Client: The target is holo-[acyl-carrier-protein] synthase, or one domain of it, from unclassified Candidatus Melainabacteria: MIENFFIGTDIECIKRFETIKPDDKFSEKVYTNIELEYCFKKQYPAQHLAVRFAAKEAIIKALSASGVLQVNYTDIEIRNDKNNIPTAKVNTNIMKSYKIKISLSHCEDKAIAFVLLEKVE

The starting nanobody, numbered sequentially, is: QVQLVESGGGLVQAGGSLRLSCAASGFTFSDDYNRWYRQAPGKEREWVAAIFFTDDLTYYADSVKGRFTISRDNAKNTVYLQMNSLKPEDTAVYYCNVRDTAGLSGNLHYWGQGTQVTVSA

Co-folded model of the target and the binder:
């Protein structure tokens, strides 16, 4: 039971993301089109960009712990559902044997993500 | 096959206007990130303008802000760049670009062949 669960976490300084623009090489590497549109519609994009990066780092760590390597940032997309609850969508070839839950939070200067990954079958 | 075809370039005097078109075939715009780039002789290709899959979110390089307008007509599968108050420094080959992240299998970029814009003094 416990051996089928893998965790990941990451913390990021929000200030690092204050100069990020939608057209930057970093943005192209890390964020999907849906994520960029969501974040840059916000009054303060940096906290939303930071927490999505933290989520992707946490997911990659959890997948690595389960034996899945070579995951690109754009294999992962963080969305908000109708209740504004963050969810992760991952390339189906990667996730066909897994279930994923994420939790995101931030304060004034830091963003944190936690990921629970369950290997199924 | 995905193809992008630019048109509407030409020779214009300073202060004039042109409208560039980028017609897409082989796919329908959905959550794509549509961009215009330009490249002057001897210079690196530079970003000019971007529009997300909703017409509410557009971005411009500082050098063209207030003079250029990007828009999209989904029924015609076409992205436009309206260029007003043209200056000689706007002389370049203009490229249409589409970034597609919907499949979460890496960044997909599609480029047109470019259309020449020449602005005489």
């Amino acid at each position: 039971m416990i051996e089928n669960f893998f965790i990941g976490t990451d913390i990021e300084c929000i200030k690092r993301f204050e100069t990020i623009k939608p057209d930057d090489k970093f943005s192209e590497k890390v964020y999907t089109n849906i994520e960029l549109e969501y974040c840059f519609k916000k009054q303060y994009p940096a906290q939303h960009l930071a927490v999505r990066f933290a989520a992707k780092e946490a997911i990659i760590k959890a997948l690595s712990a389960s034996g899945v390597l070579q995951v690109n940032y754009t294999d992962i997309e963080i969305r908000n559902d109708k209740n504004n609850i963050p969810t992760a969508k991952v390339n189906t070839n990667i996730m066909k044997s897994y279930k994923i839950k994420i939790s995101l939070s931030h304060c004034e200067d830091k963003a944190i993500a936690f990921v629970l990954l369950e290997k199924v079958e | 096959q995905v193809q992008l075809v630019e048109s509407g370039g030409g020779l214009v005097q300073a202060g004039g206007s042109l409208r560039l078109s980028c017609a897409a075939s082989g796919f329908t715009f959905s959550d794509d990130y549509n961009r215009w780039y330009r490249q002057a002789p001897g210079k690196e290709r530079e970003w000019v303008a971007a529009i997300f899959f909703t017409d509410d979110l557009t971005y411009y390089a500082d050098s063209v802000k207030g003079r250029f307008t990007i828009s999209r007509d989904n029924a015609k599968n076409t992205v436009y760049l309206q260029m007003n108050s043209l200056k000689p420094e706007d002389t370049a080959v203009y490229y249409c670009n589409v970034r597609d992240t919907a499949g979460l299998s890496g960044n997909l970029h599609y480029w047109g062949q470019g259309t020449q814009v020449t602005v005489s003094a």

Where does it sit?

Consultant: Against a helical patch including target residues E28, N33, I34, L36, E37 and F40, and loops carrying P22, D23 and N91. All structures and binding effects here are computed estimates that only experiments could confirm. Each variant mutates the reference, the best binder so far.

Client: Tighter or looser binding after R99W+L104N?

Consultant: Neither, really, in the prediction, but the pose changes. In CDR3, R99 gives up hydrogen bonds to target E28, Y31 and N33. Tryptophan settles against target D75, E77, K89 and N91, where L104 used to lie, while N104 makes no lasting contact. The reference stays.

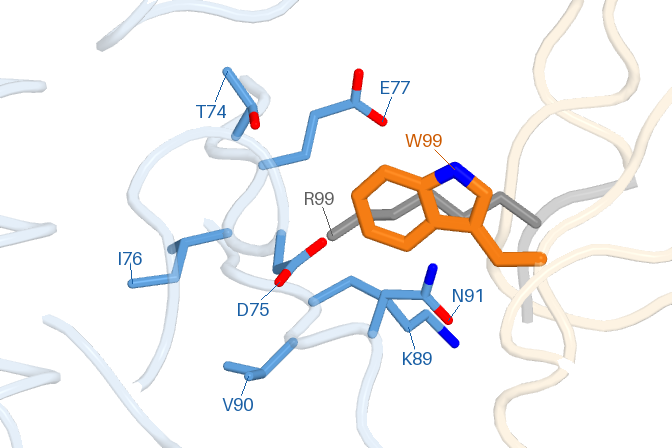
R99W near target D75, E77, K89 and N91, with the old binder overlaid on the new pose (old side chain gray, new orange, target blue). Each close-up shows one of several predicted models, with close polar atoms joined by dashes; the text follows the consensus of the predictions, so the two can differ.

Client: Does Y33F+R99K make this a better binder?

Consultant: No, a far worse one, as modelled, with no reliable pose. CDR1's Y33, which rests on target N33, loses its hydroxyl. Lysine keeps R99's charge but probably cannot reproduce the hydrogen bonds of its branched tip.

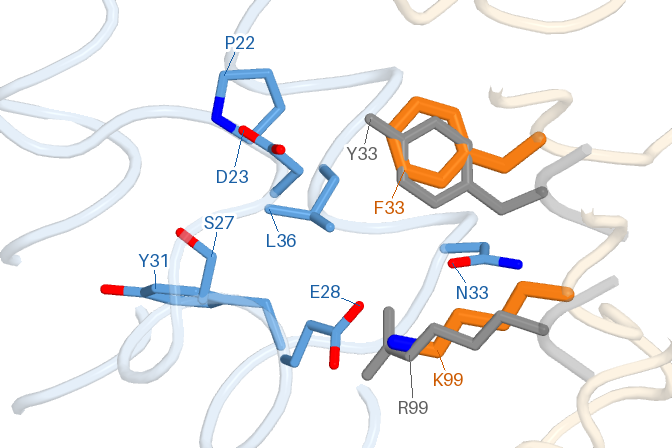
Y33F and R99K near target E28, Y31 and N33.

Client: Up, down, or flat: how does Y33L+L104P+N107A affect binding?

Consultant: Up, by prediction, making this the reference. L33 still touches target N33. P104 keeps only target N91 from leucine's broad contact, and A107 exchanges a hydrogen bond to target E28's backbone for a backbone bond to target T74. Binder R99 gains a salt bridge to E28, and binder A102 a backbone bond to N91. Proline may help shape CDR3, though no mutation is isolated.

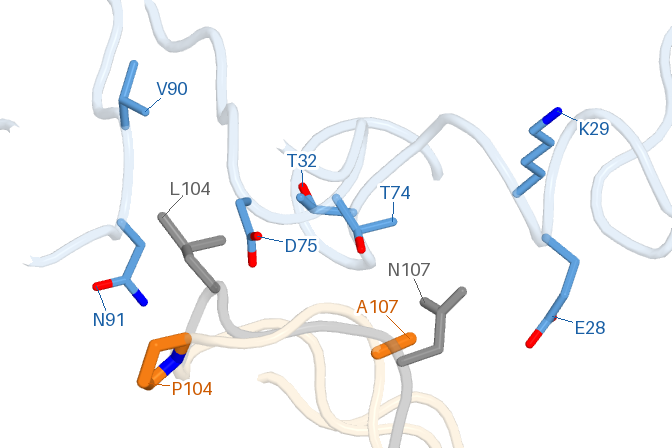
L104P and N107A near target E28, T74 and N91.

Client: Tighter or looser with R99Q+D100W?

Consultant: Much looser, in the model, and no convincing pose emerges. Glutamine cannot keep R99's salt bridge to target E28. D100 only grazes target N33, but tryptophan's bulk could disturb CDR3.

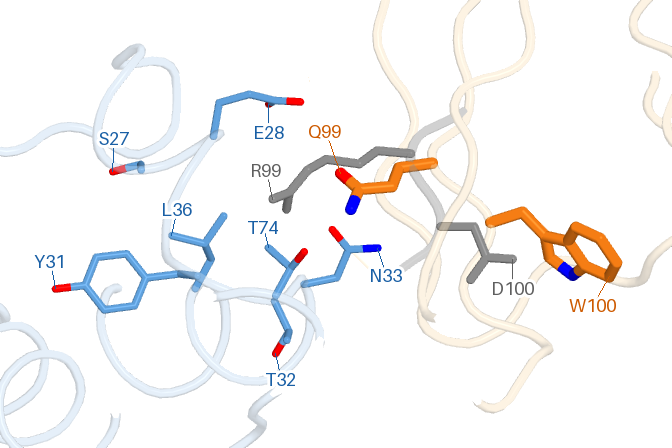
R99Q and D100W, overlaid on the earlier pose, near target E28, Y31 and N33.

Client: Is D31E+R35L an improvement?

Consultant: No, it is predicted to be far worse, without a dependable pose. In CDR1, D31 lies against target I34 and bonds to target N33 through its backbone, which glutamate could also do. Leucine removes R35's salt bridge to target E28, the likelier cause.

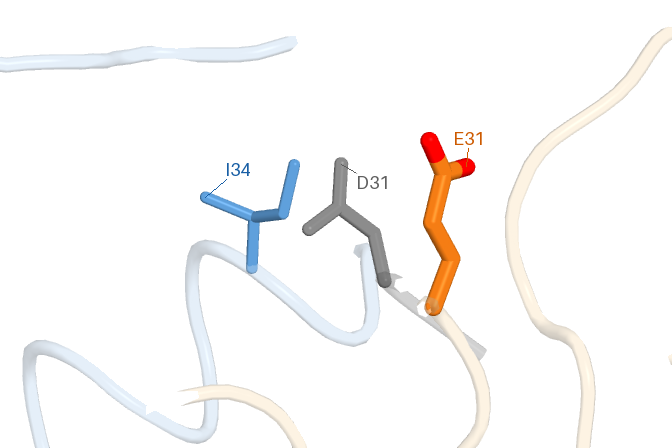
D31E beside target I34.

Client: Up, down, or flat for L33F+Y59K?

Consultant: Sharply down, as computed. F33 keeps target N33 and adds target L36, while CDR2's Y59 ring, resting on target P22, becomes a lysine that only brushes P22 and F40. Lost packing or an awkward phenylalanine could be responsible.

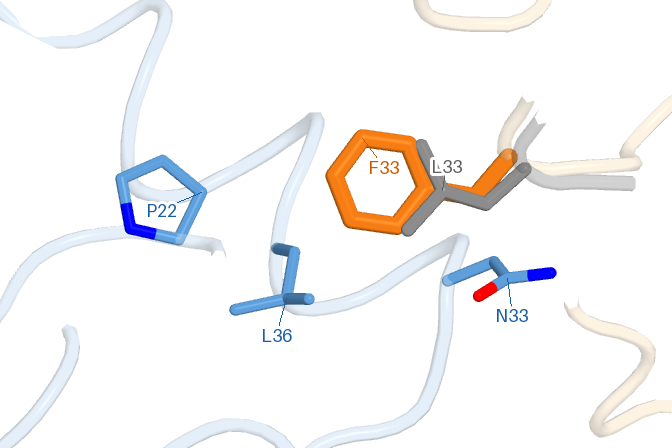
L33F near target P22, N33 and L36.

Client: Does R35H+R99Y+G103R bind tighter or looser?

Consultant: Far looser, the prediction says, with no trustworthy pose. Both arginines pairing with target E28 disappear, plausibly leaving that acid without a partner. G103, whose backbone bonds to target N91, also acquires a long side chain.

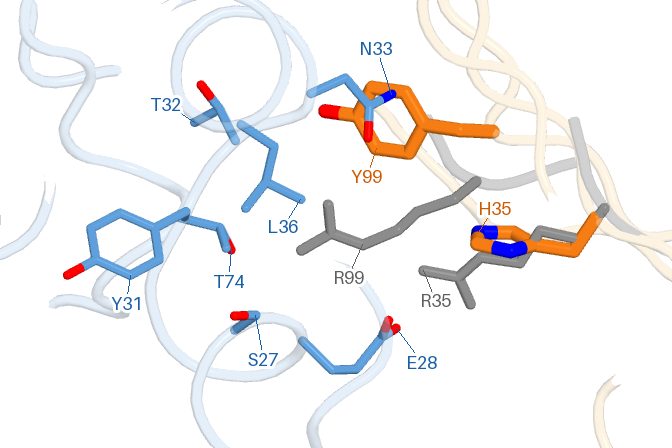
R35H and R99Y, overlaid on the earlier pose, near target E28, Y31 and N33.

Client: Does L33Y+G106Y make a better binder?

Consultant: No, a much worse one by prediction, and its placement is uncertain. The starting design accommodates Y33 against target N33, so I suspect G106Y. That glycine's backbone bonds to target D75, where a ring may not fit.

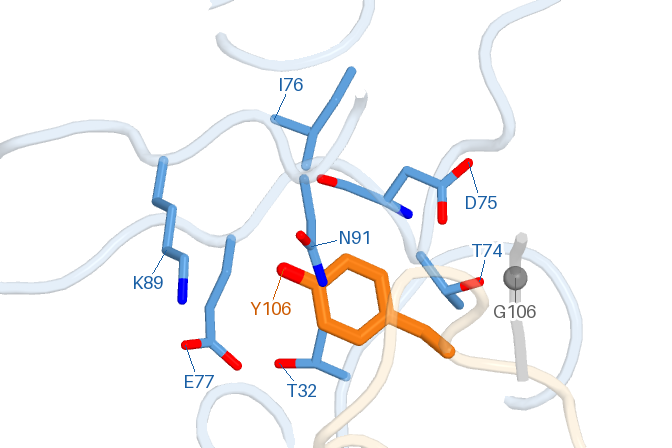
G106Y, overlaid on the earlier pose, near target T74, D75 and N91.

Client: Which way does D31T+S105G move binding?

Consultant: Up, in the model, so it becomes the reference. Both positions keep their backbone bonds, 31 to target N33 and 105 to target D75. T31 loses contact with target I34, and binder G103 its bond to target N91, so contacts don't explain the gain. Shedding a negative charge near an acidic surface, or freeing the loop, might.

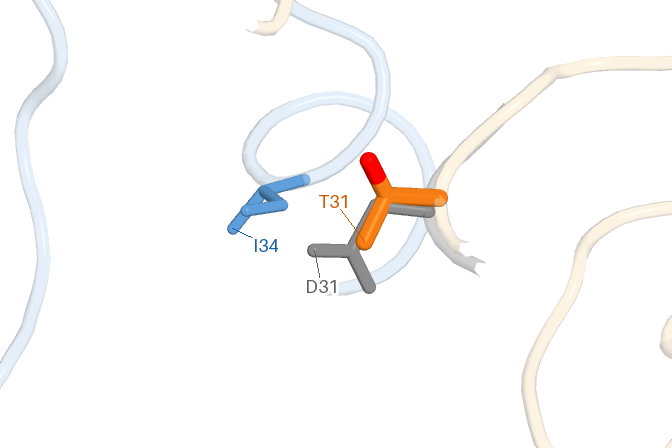
D31T beside target I34.

Client: Tighter or looser after L33T+P104F?

Consultant: Looser, as predicted. T33 still touches target N33, and F104 adds target T92 to proline's contact with N91. The extra contact brings no net benefit, perhaps because proline's rigidity or leucine's hydrophobic bulk matters more.

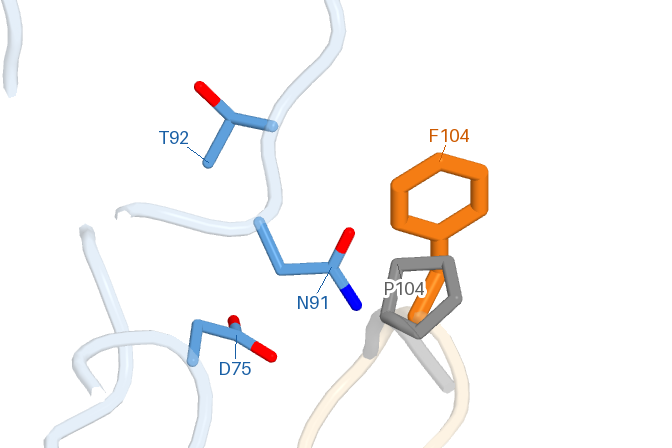
P104F near target D75, N91 and T92.

Client: Is the binder better with Y59K+G105D?

Consultant: No, it's predicted to be about the same, and the reference stays. K59 largely gives up tyrosine's packing on target P22 and F40 and its bond to F40's backbone. D105 keeps the backbone bond to target D75, despite their like charges. Binder L57 now reaches F40 and binder G103 regains target N91, possibly compensating. Y59K is evidently tolerable here.

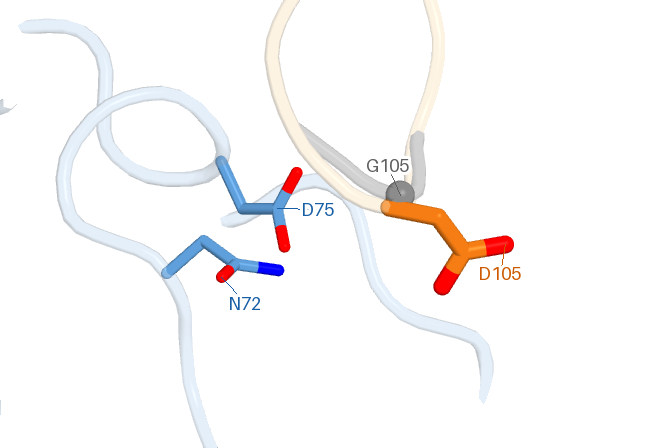
G105D near target N72 and D75.

Client: Up, down, or flat with F52K+G105N+A107N?

Consultant: Far down, as modelled, with no credible pose. CDR2's F52 covers target L36 and E37, and lysine is probably a poor partner for that leucine. The asparagines could also disturb CDR3's backbone bonds to target D75 and T74.

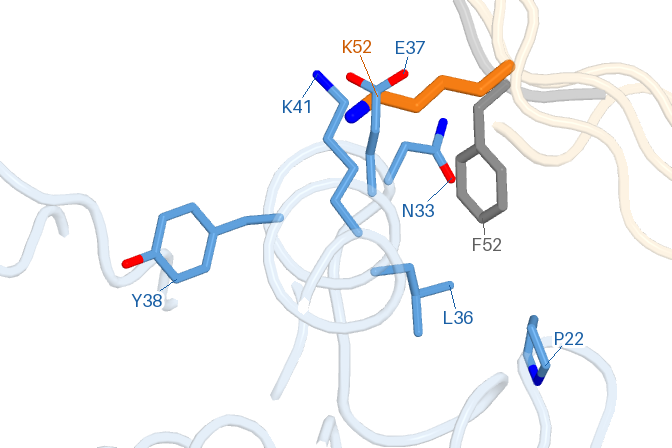
F52K, overlaid on the earlier pose, near target L36 and E37.

Client: Is G105S+A107D tighter or looser?

Consultant: Looser, by prediction. The backbone bonds to target D75 and T74 both vanish, D107 brings negative charge close to target E28, and binder R99 loses its salt bridge there. Repulsion seems a likely contributor.

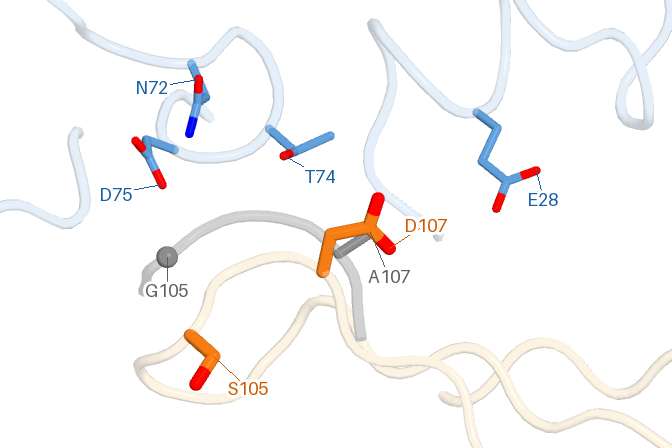
G105S and A107D near target E28, T74 and D75.

Client: Does T54S+H109N make it a better binder?

Consultant: Yes, it does in the model, and becomes the reference. In CDR2, S54 keeps the backbone bond to target E37, while its side-chain bond moves from E37 to target K41. In CDR3, N109 preserves histidine's hydrogen bond to target E28. Smaller polar residues may fit better, but I can't divide the credit.

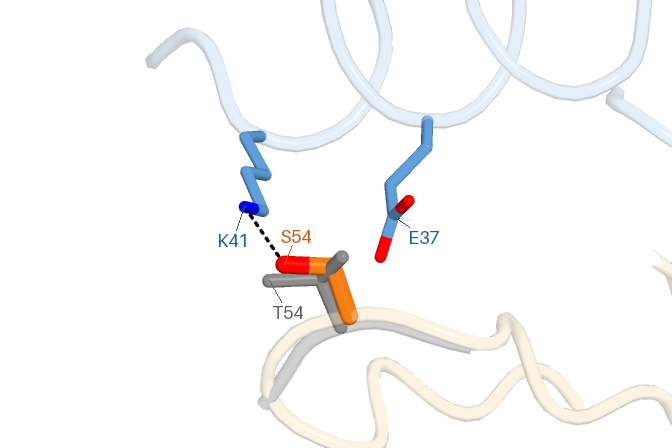
T54S near target E37 and K41.

Client: Up, down, or flat for T31D+L33M+G105S?

Consultant: Down, as computed. D31 matches threonine's contacts in this reference, target N33 and I34, and M33 still touches N33. S105 loses the backbone bond to target D75, a possible cause, although serine makes that bond in an earlier reference.

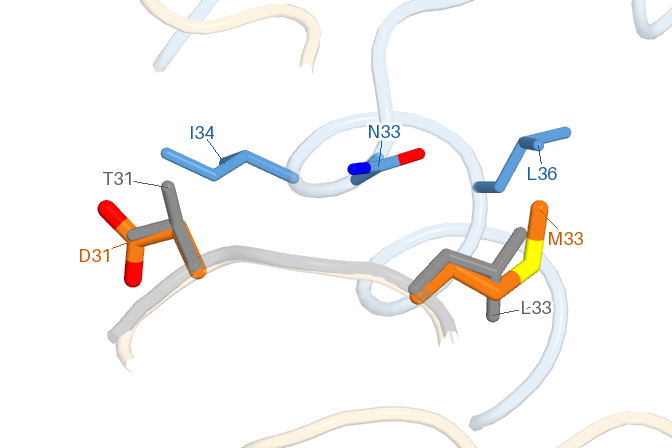
T31D and L33M near target N33, I34 and L36.

Client: Which design comes out best?

Consultant: The one carrying D31T+Y33L+T54S+L104P+S105G+N107A+H109N, predicted to bind far better than the start, with a confidently modelled interface: QVQLVESGGGLVQAGGSLRLSCAASGFTFSTDLNRWYRQAPGKEREWVAAIFFSDDLTYYADSVKGRFTISRDNAKNTVYLQMNSLKPEDTAVYYCNVRDTAGPGGALNYWGQGTQVTVSA

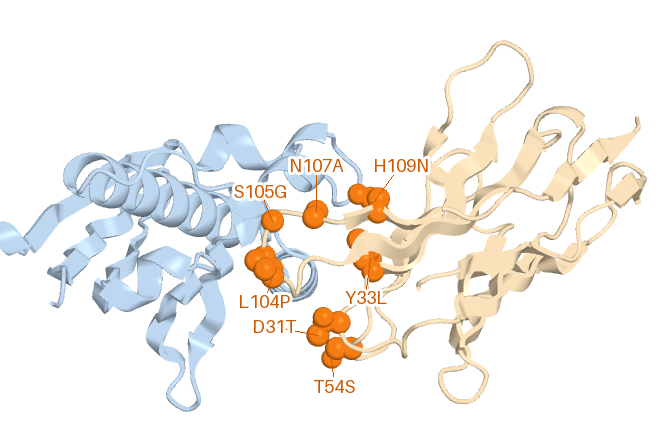
The final complex, with the target pale blue, the binder pale orange and mutated side chains as orange spheres.

Client: What does this target want from a binder?

Consultant: The predictions favor arginines at binder positions 35 and 99, pairing with target E28, with N109 adding a hydrogen bond. R99 also bonds to target Y31 and N33, and its only tolerated replacement comes with a different pose.

Along the helix, they favor binder T31 and L33 at target N33, aromatic F52 over target L36 and E37, and a small hydroxyl at 54 near target K41. Binder Y59 covers target P22 and F40 but appears more negotiable.

In CDR3, they favor proline at 104 against target N91, then glycine, glycine and alanine, whose backbones bond to target D75 and T74. They argue against removing the arginines, lysine at 52, bulk at 106 and an acid at 107 near target E28. Since every variant combines mutations, each of these preferences remains an inference.